# Reshaping a nanobody against a HicA family toxin

Let's begin with the surface our nanobody covered: two helical stretches, rich in lysine and arginine, and the strands beside them. It belonged to a bacterial HicA family toxin, from a type II toxin-antitoxin system.

Target sequence: MVSLFLKFTDYPCRDVKRALSALGFRFIAQKGSHEQWEKIENGIKRKVTVDCHGGVVKAKDVRSIIAQAGVSKSDFLKVIGKN

Starting nanobody: QVQLVESGGGSVQAGGSLRLSCAASGVTSSIFRMGWFRQAPGKQREFVAAINVILGRPYYADSVKGRFTITRDNAKNTMYLQMDSLKPEDTAVYYCNARAFDSGDYPRDYWGQGTQVTVSS

Predicted starting complex, target first:
């Protein structure tokens, strides 16, 4: 097991949303526990779904969010660690 | 609450330079982006430049890239916009903007009062 302070874990939904905001994403819509977030950069639209069920985003969903957001793992960890 | 105060606007001939400043005060630790927007008469407000405070990454509108430089002094909570090779089409009111978290899940935008930049041919 790699013992890193900023490795992927479950995060409070608030922290994930704040991280997405800091990465330039904006909230667009919500359907139930699912929130849709978008960013347009250089004519490319990226869509991220946040499943904020029970106030927590599970580690596997965090990995999916990073992939959807098109950001590096290191940038995401730095941004969410500031929250 | 974040308060923003711009300074450094004025009149200059085409090809000249100006440096804008924006001092942030209040609850500044939650600011994650600072930037500049501008609005010319009869036009919509448009993005000019911003800096991601967390990642330290500046970014620019295509129309100003290579001519404008945004920097930030974290110790003074002050952002600067160095504007070189100014053109008449840069004439506008320039607004400082900050995005910050208060106690909510979604960020708020804070705006300064604006400073006039006038570039004569």
């Amino acid at each position: 097991m790699v013992s890193l302070f900023l490795k992927f874990t479950d995060y409070p939904c608030r922290d994930v949303k704040r991280a997405l905001s800091a990465l330039g994403f904006r909230f667009i819509a919500q359907k139930g526990s699912h929130e849709q977030w978008e960013k347009i950069e250089n004519g490319i639209k990226r869509k991220v779904t946040v499943d904020c069920h029970g106030g927590v985003v599970k580690a596997k969903d965090v990995r999916s969010i990073i992939a959807q957001a098109g950001v590096s793992k290191s940038d995401f960890l730095k941004v969410i660690g500031k929250n | 609450q974040v308060q923003l105060v711009e300074s450094g606007g004025g009149s200059v001939q085409a090809g000249g330079s100006l440096r804008l400043s924006c001092a942030a005060s209040g609850v500044t630790s939650s600011i994650f982006r600072m930037g500049w927007f501008r609005q010319a008469p009869g036009k919509q407000r448009e993005f000019v430049a911003a800096i991601n405070v967390i990642l330290g990454r500046p970014y620019y509108a295509d129309s100003v890239k290579g001519r404008f430089t945004i920097t930030r002094d974290n110790a003074k909570n002050t952002m600067y916009l160095q504007m070189d090779s100014l053109k008449p089409e840069d004439t506008a009111v320039y607004y400082c903007n900050a995005r910050a978290f208060d106690s909510g899940d979604y960020p708020r935008d804070y705006w300064g009062q604006g400073t006039q930049v006038t570039v004569s041919s």

We'll number residues sequentially along each chain, without an antibody scheme. At the outset, the nanobody's CDR1 loop lay against the toxin's Ser21 and Ala22, CDR2 reached the helix around Val79, and CDR3 stretched from Arg14 across to Trp37. All structures and effects on binding here were computed predictions, never measurements.

## F32H and L55I

Our first mutant, with F32H in CDR1 and L55I in CDR2, was a better predicted binder and became the working design. His32 kept phenylalanine's contacts with the toxin's Ser21 and Ala22, adding a hydrogen bond to Ser21 and contact with Arg18. Ile55, like leucine, met the toxin's Asp75, Lys78 and Val79. The pose also shifted, and we can't credit either substitution alone.

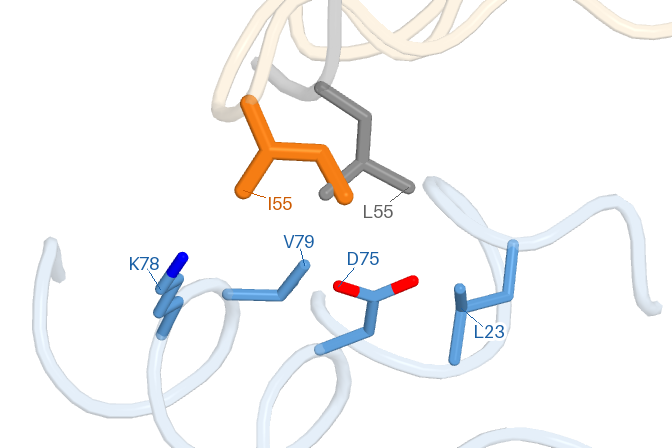
L55I, with the old side chain gray, the new one orange, and toxin residues Leu23, Asp75, Lys78 and Val79 blue. In every panel, a dashed line is a polar contact in that particular model; the text counts only contacts that most of the models share.

## D105F

D105F, in CDR3, was predicted to be very harmful. Asp105 had hydrogen-bonded through its backbone to the toxin's Lys17; the mutant could not be placed reliably. A bulky, uncharged ring probably suited this positive patch poorly.

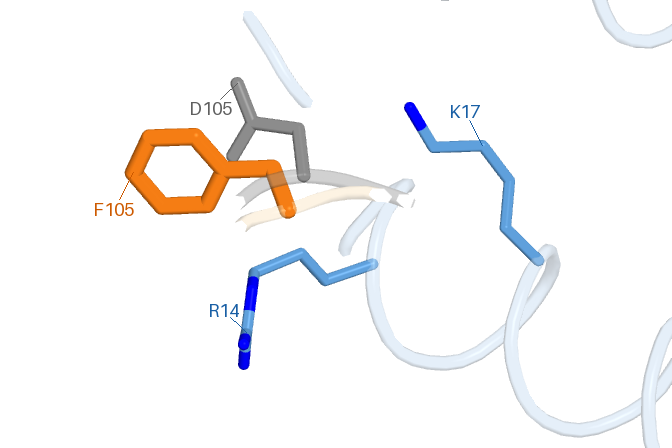
D105F laid onto the earlier pose, beside toxin Arg14 and Lys17.

## R33N

R33N gave a much poorer predicted binder. In CDR1, Arg33 had rested against the toxin's Ala22 and Gly24, hydrogen-bonding to the Ala22 backbone. Asparagine may have been too short, though no trustworthy pose emerged to check.

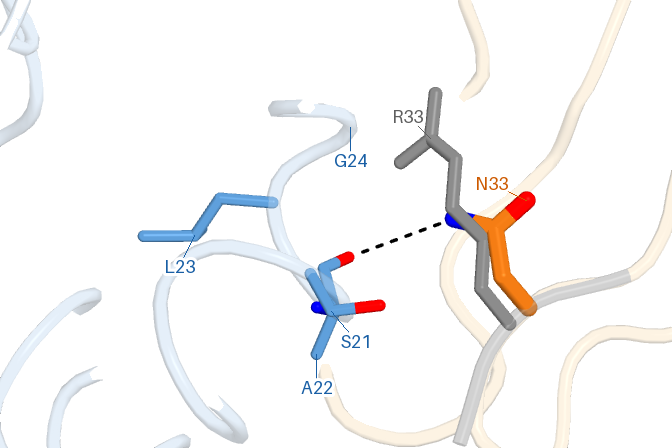
R33N beside toxin Ser21 through Gly24.

## R99M

Back in CDR3, R99M was predicted to be harmful. Methionine kept contact with the toxin's Arg26 and removed a like-charge pairing, but lost arginine's hydrogen bonds to the toxin backbone at Ser21 and Phe25. Those bonds apparently outweighed any repulsion.

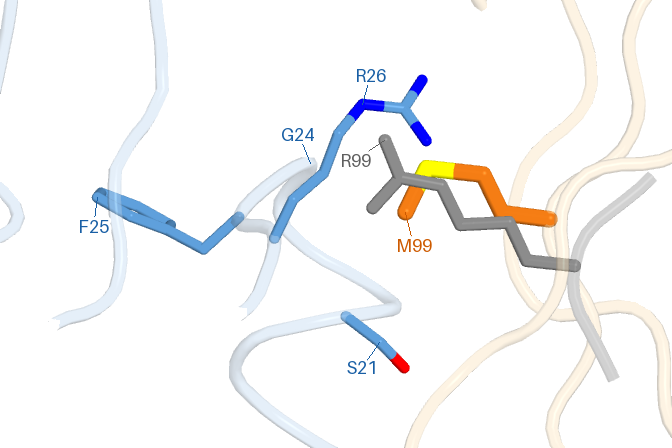
R99M near toxin Ser21, Gly24, Phe25 and Arg26.

## H32N

With H32N, we got a poorer predicted binder. Asparagine touched only the toxin's Ala22, giving up Arg18 and the hydrogen bond to Ser21. Polarity without histidine's reach seemed insufficient.

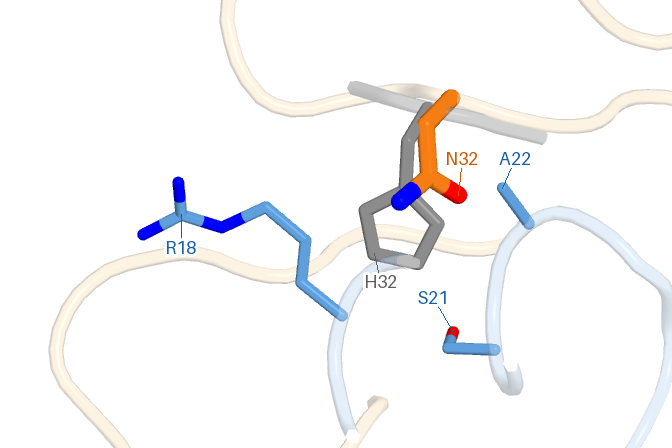
H32N facing toxin Arg18, Ser21 and Ala22.

## F101L

What about F101L in CDR3? It was predicted to be harmless, though no improvement, so Phe101 stayed. Both side chains lay against the toxin's Arg14 and Arg18, suggesting that either could cover those arginines in this pose.

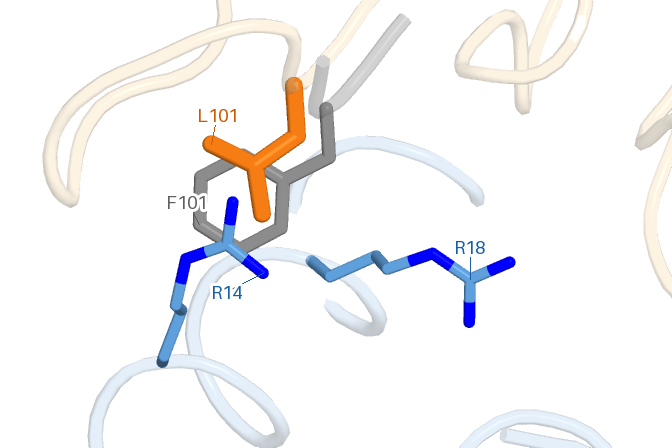
F101L beside toxin Arg14 and Arg18.

## N52P and I55A

Together, N52P and I55A in CDR2 made a far poorer predicted binder, with no dependable pose. Asn52 had hydrogen-bonded to the toxin's Ala22 backbone, while Ile55 covered its Asp75, Lys78 and Val79. Proline might have distorted the loop, or alanine left a gap; we can't separate the two.

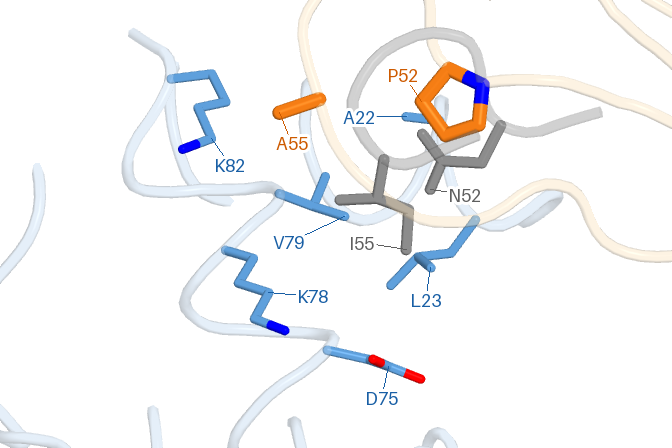
N52P and I55A near toxin Ala22, Leu23, Asp75, Lys78 and Val79.

## R99V

The R99V substitution was predicted to be harmful. Valine only grazed the toxin's Ser21 and Arg26 and, like methionine, could not replace arginine's hydrogen bonds to the toxin backbone. Both results pointed toward a long hydrogen-bond donor here.

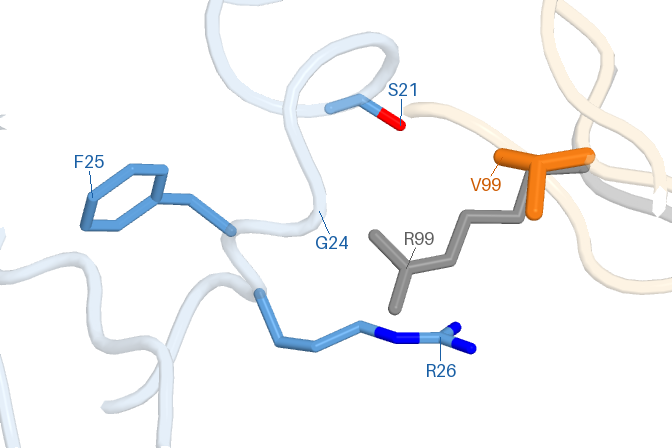
R99V near toxin Ser21, Gly24, Phe25 and Arg26.

## N52V

N52V was predicted to be helpful and joined the working design. Valine still touched the toxin's Ala22 but gave up asparagine's hydrogen bond. No new contact explained the gain; perhaps a nonpolar side chain was easier to bury there.

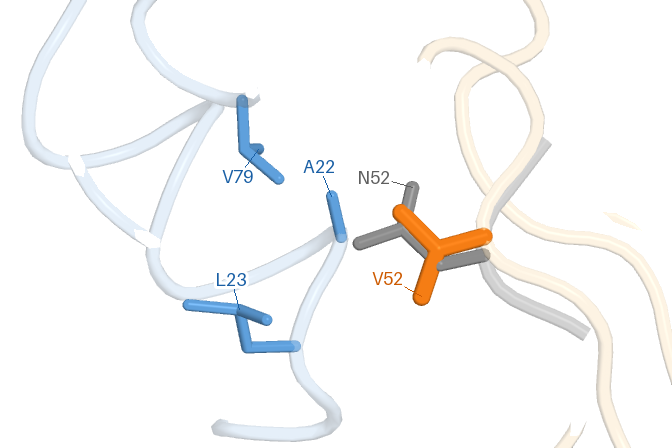
N52V near toxin Ala22, Leu23 and Val79.

## V52L

At the same position, V52L produced a better predicted binder and was carried forward. Leucine met the toxin's Leu23 instead of Ala22, plausibly a better hydrophobic match. Other nanobody residues adjusted: His32 gained a hydrogen bond to the toxin's Ala22 backbone as Arg33 lost its own, and Arg57 gained a salt bridge with the toxin's Glu41.

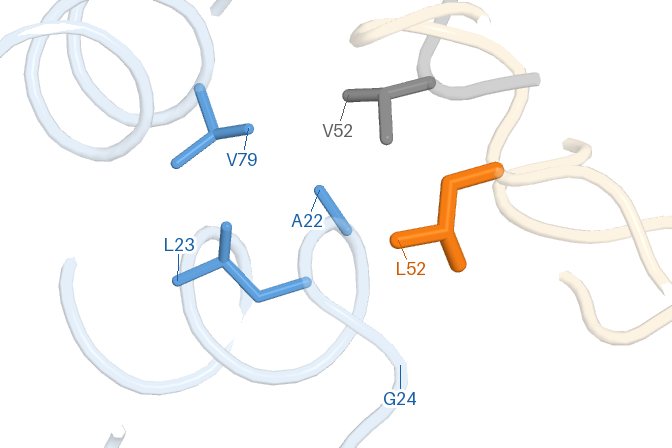
V52L near toxin Ala22, Leu23, Gly24 and Val79.

## I54H

Nearby in CDR2, I54H was predicted to be severely harmful. Isoleucine had touched the toxin's Val79 and Lys82; histidine kept only Lys82, and Leu52 came away from the toxin's Leu23. The polar ring likely disrupted this hydrophobic patch.

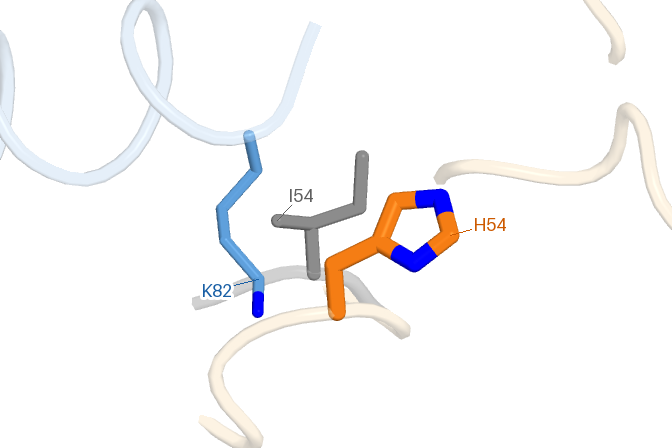
I54H beside toxin Lys82, with the old binder laid onto the new pose.

## H32E

H32E left us with a far poorer predicted binder. Yet glutamate preserved both of histidine's hydrogen bonds and formed a salt bridge with the toxin's Arg18. Lost packing against the toxin's Arg18 and Ser21, along with contacts lost elsewhere, may have cost more than the charge pair returned.

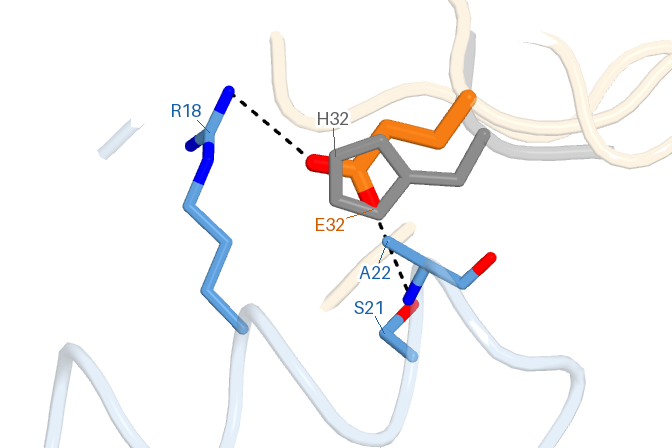
H32E facing toxin Arg18, Ser21 and Ala22.

## R57K and F101V

Pairing R57K in CDR2 with F101V was predicted to be harmful. Arg57 had formed salt bridges with the toxin's Glu41 and Asp75; lysine reached only Glu41. Phe101 had by now spanned the toxin's Arg14, Lys17, Arg18 and Ser21; valine kept only Arg18, adding a backbone hydrogen bond to it. Either loss could have been responsible.

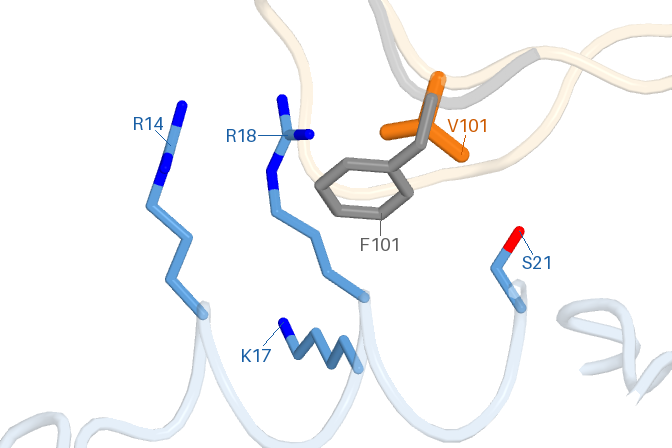
F101V near toxin Arg14, Lys17, Arg18 and Ser21.

## F101L, with Leu52 present

On this working design, F101L was predicted to be very harmful, and no reliable pose emerged. Remember that it had looked harmless earlier. Phenylalanine had since gone from touching two toxin residues to four, so its broad ring had perhaps become harder to replace.

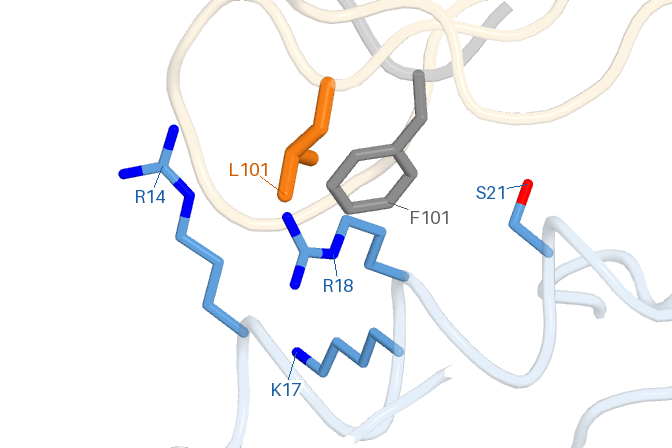
F101L near toxin Arg14, Lys17, Arg18 and Ser21.

## L52S and G104S

The mutant carrying L52S and G104S was a much poorer predicted binder, its placement uncertain. Leu52 had touched the toxin's Leu23, and the Gly104 backbone in CDR3 had hydrogen-bonded to the toxin's Arg14. Lost hydrophobic contact, a strained loop, or both might have been the cause.

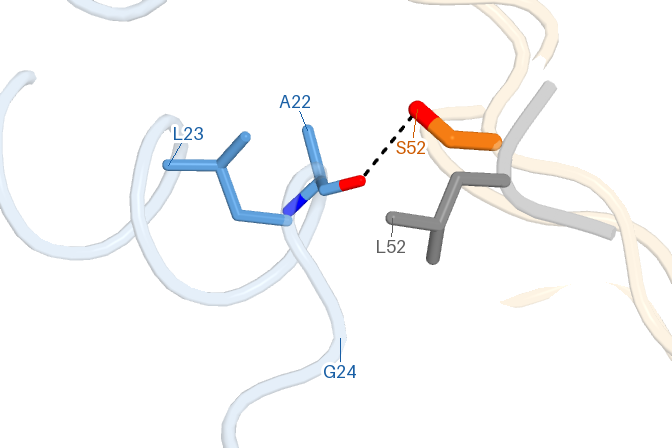
L52S beside toxin Ala22, Leu23 and Gly24.

## D105G and D109Q

In CDR3, D105G with D109Q was predicted to be strongly harmful, leaving no credible pose. Asp105 had formed salt bridges with the toxin's Arg14 and Lys17, whereas Asp109 only brushed its Arg26. That made D105G the likelier cause, though it was never tested alone.

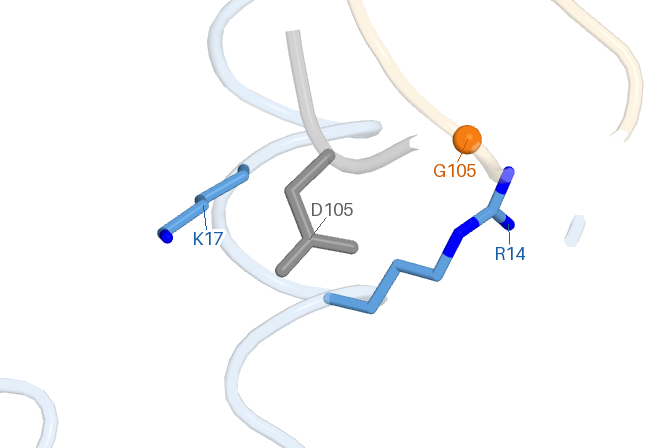
D105G laid onto the earlier pose, beside toxin Arg14 and Lys17.

## What this toxin wanted from a binder

The best design carried F32H, N52L (by way of valine) and L55I. It was a far better predicted binder than the start, with a confidently modelled interface.

Final nanobody: QVQLVESGGGSVQAGGSLRLSCAASGVTSSIHRMGWFRQAPGKQREFVAAILVIIGRPYYADSVKGRFTITRDNAKNTMYLQMDSLKPEDTAVYYCNARAFDSGDYPRDYWGQGTQVTVSS

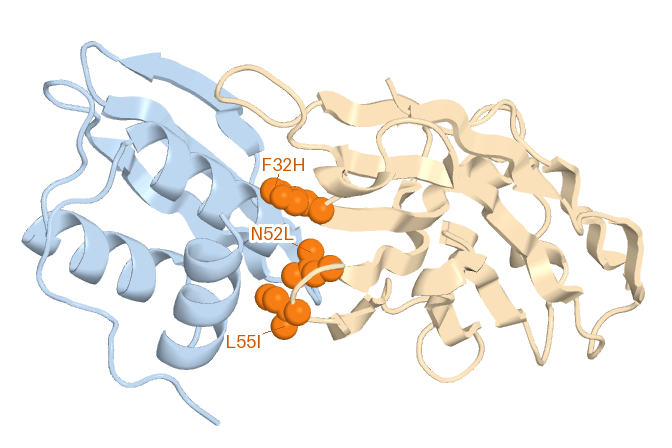
The final complex, with the toxin pale blue, the nanobody pale orange, and side chains changed from the start as orange spheres.

So what should you take home? In CDR1, the predictions favored histidine at 32, combining ring packing with hydrogen bonds, and arginine over asparagine at 33. In CDR2, they favored aliphatic side chains at 52, 54 and 55 against the toxin's Leu23 and Val79, and possibly Arg57 for spanning two acidic residues.

In CDR3, they favored Arg99 reaching the toxin backbone, a broad ring at 101 along the helix, and an acidic residue at 105 facing the toxin's Arg14 and Lys17. The nanobody's Tyr106 and Pro107 covered the strands but were never varied.

The predictions argued against shortening those long side chains, putting polar groups in the hydrophobic patch, or trading packing for a salt bridge. They also warned us to recheck a seemingly harmless substitution once the design around it had changed.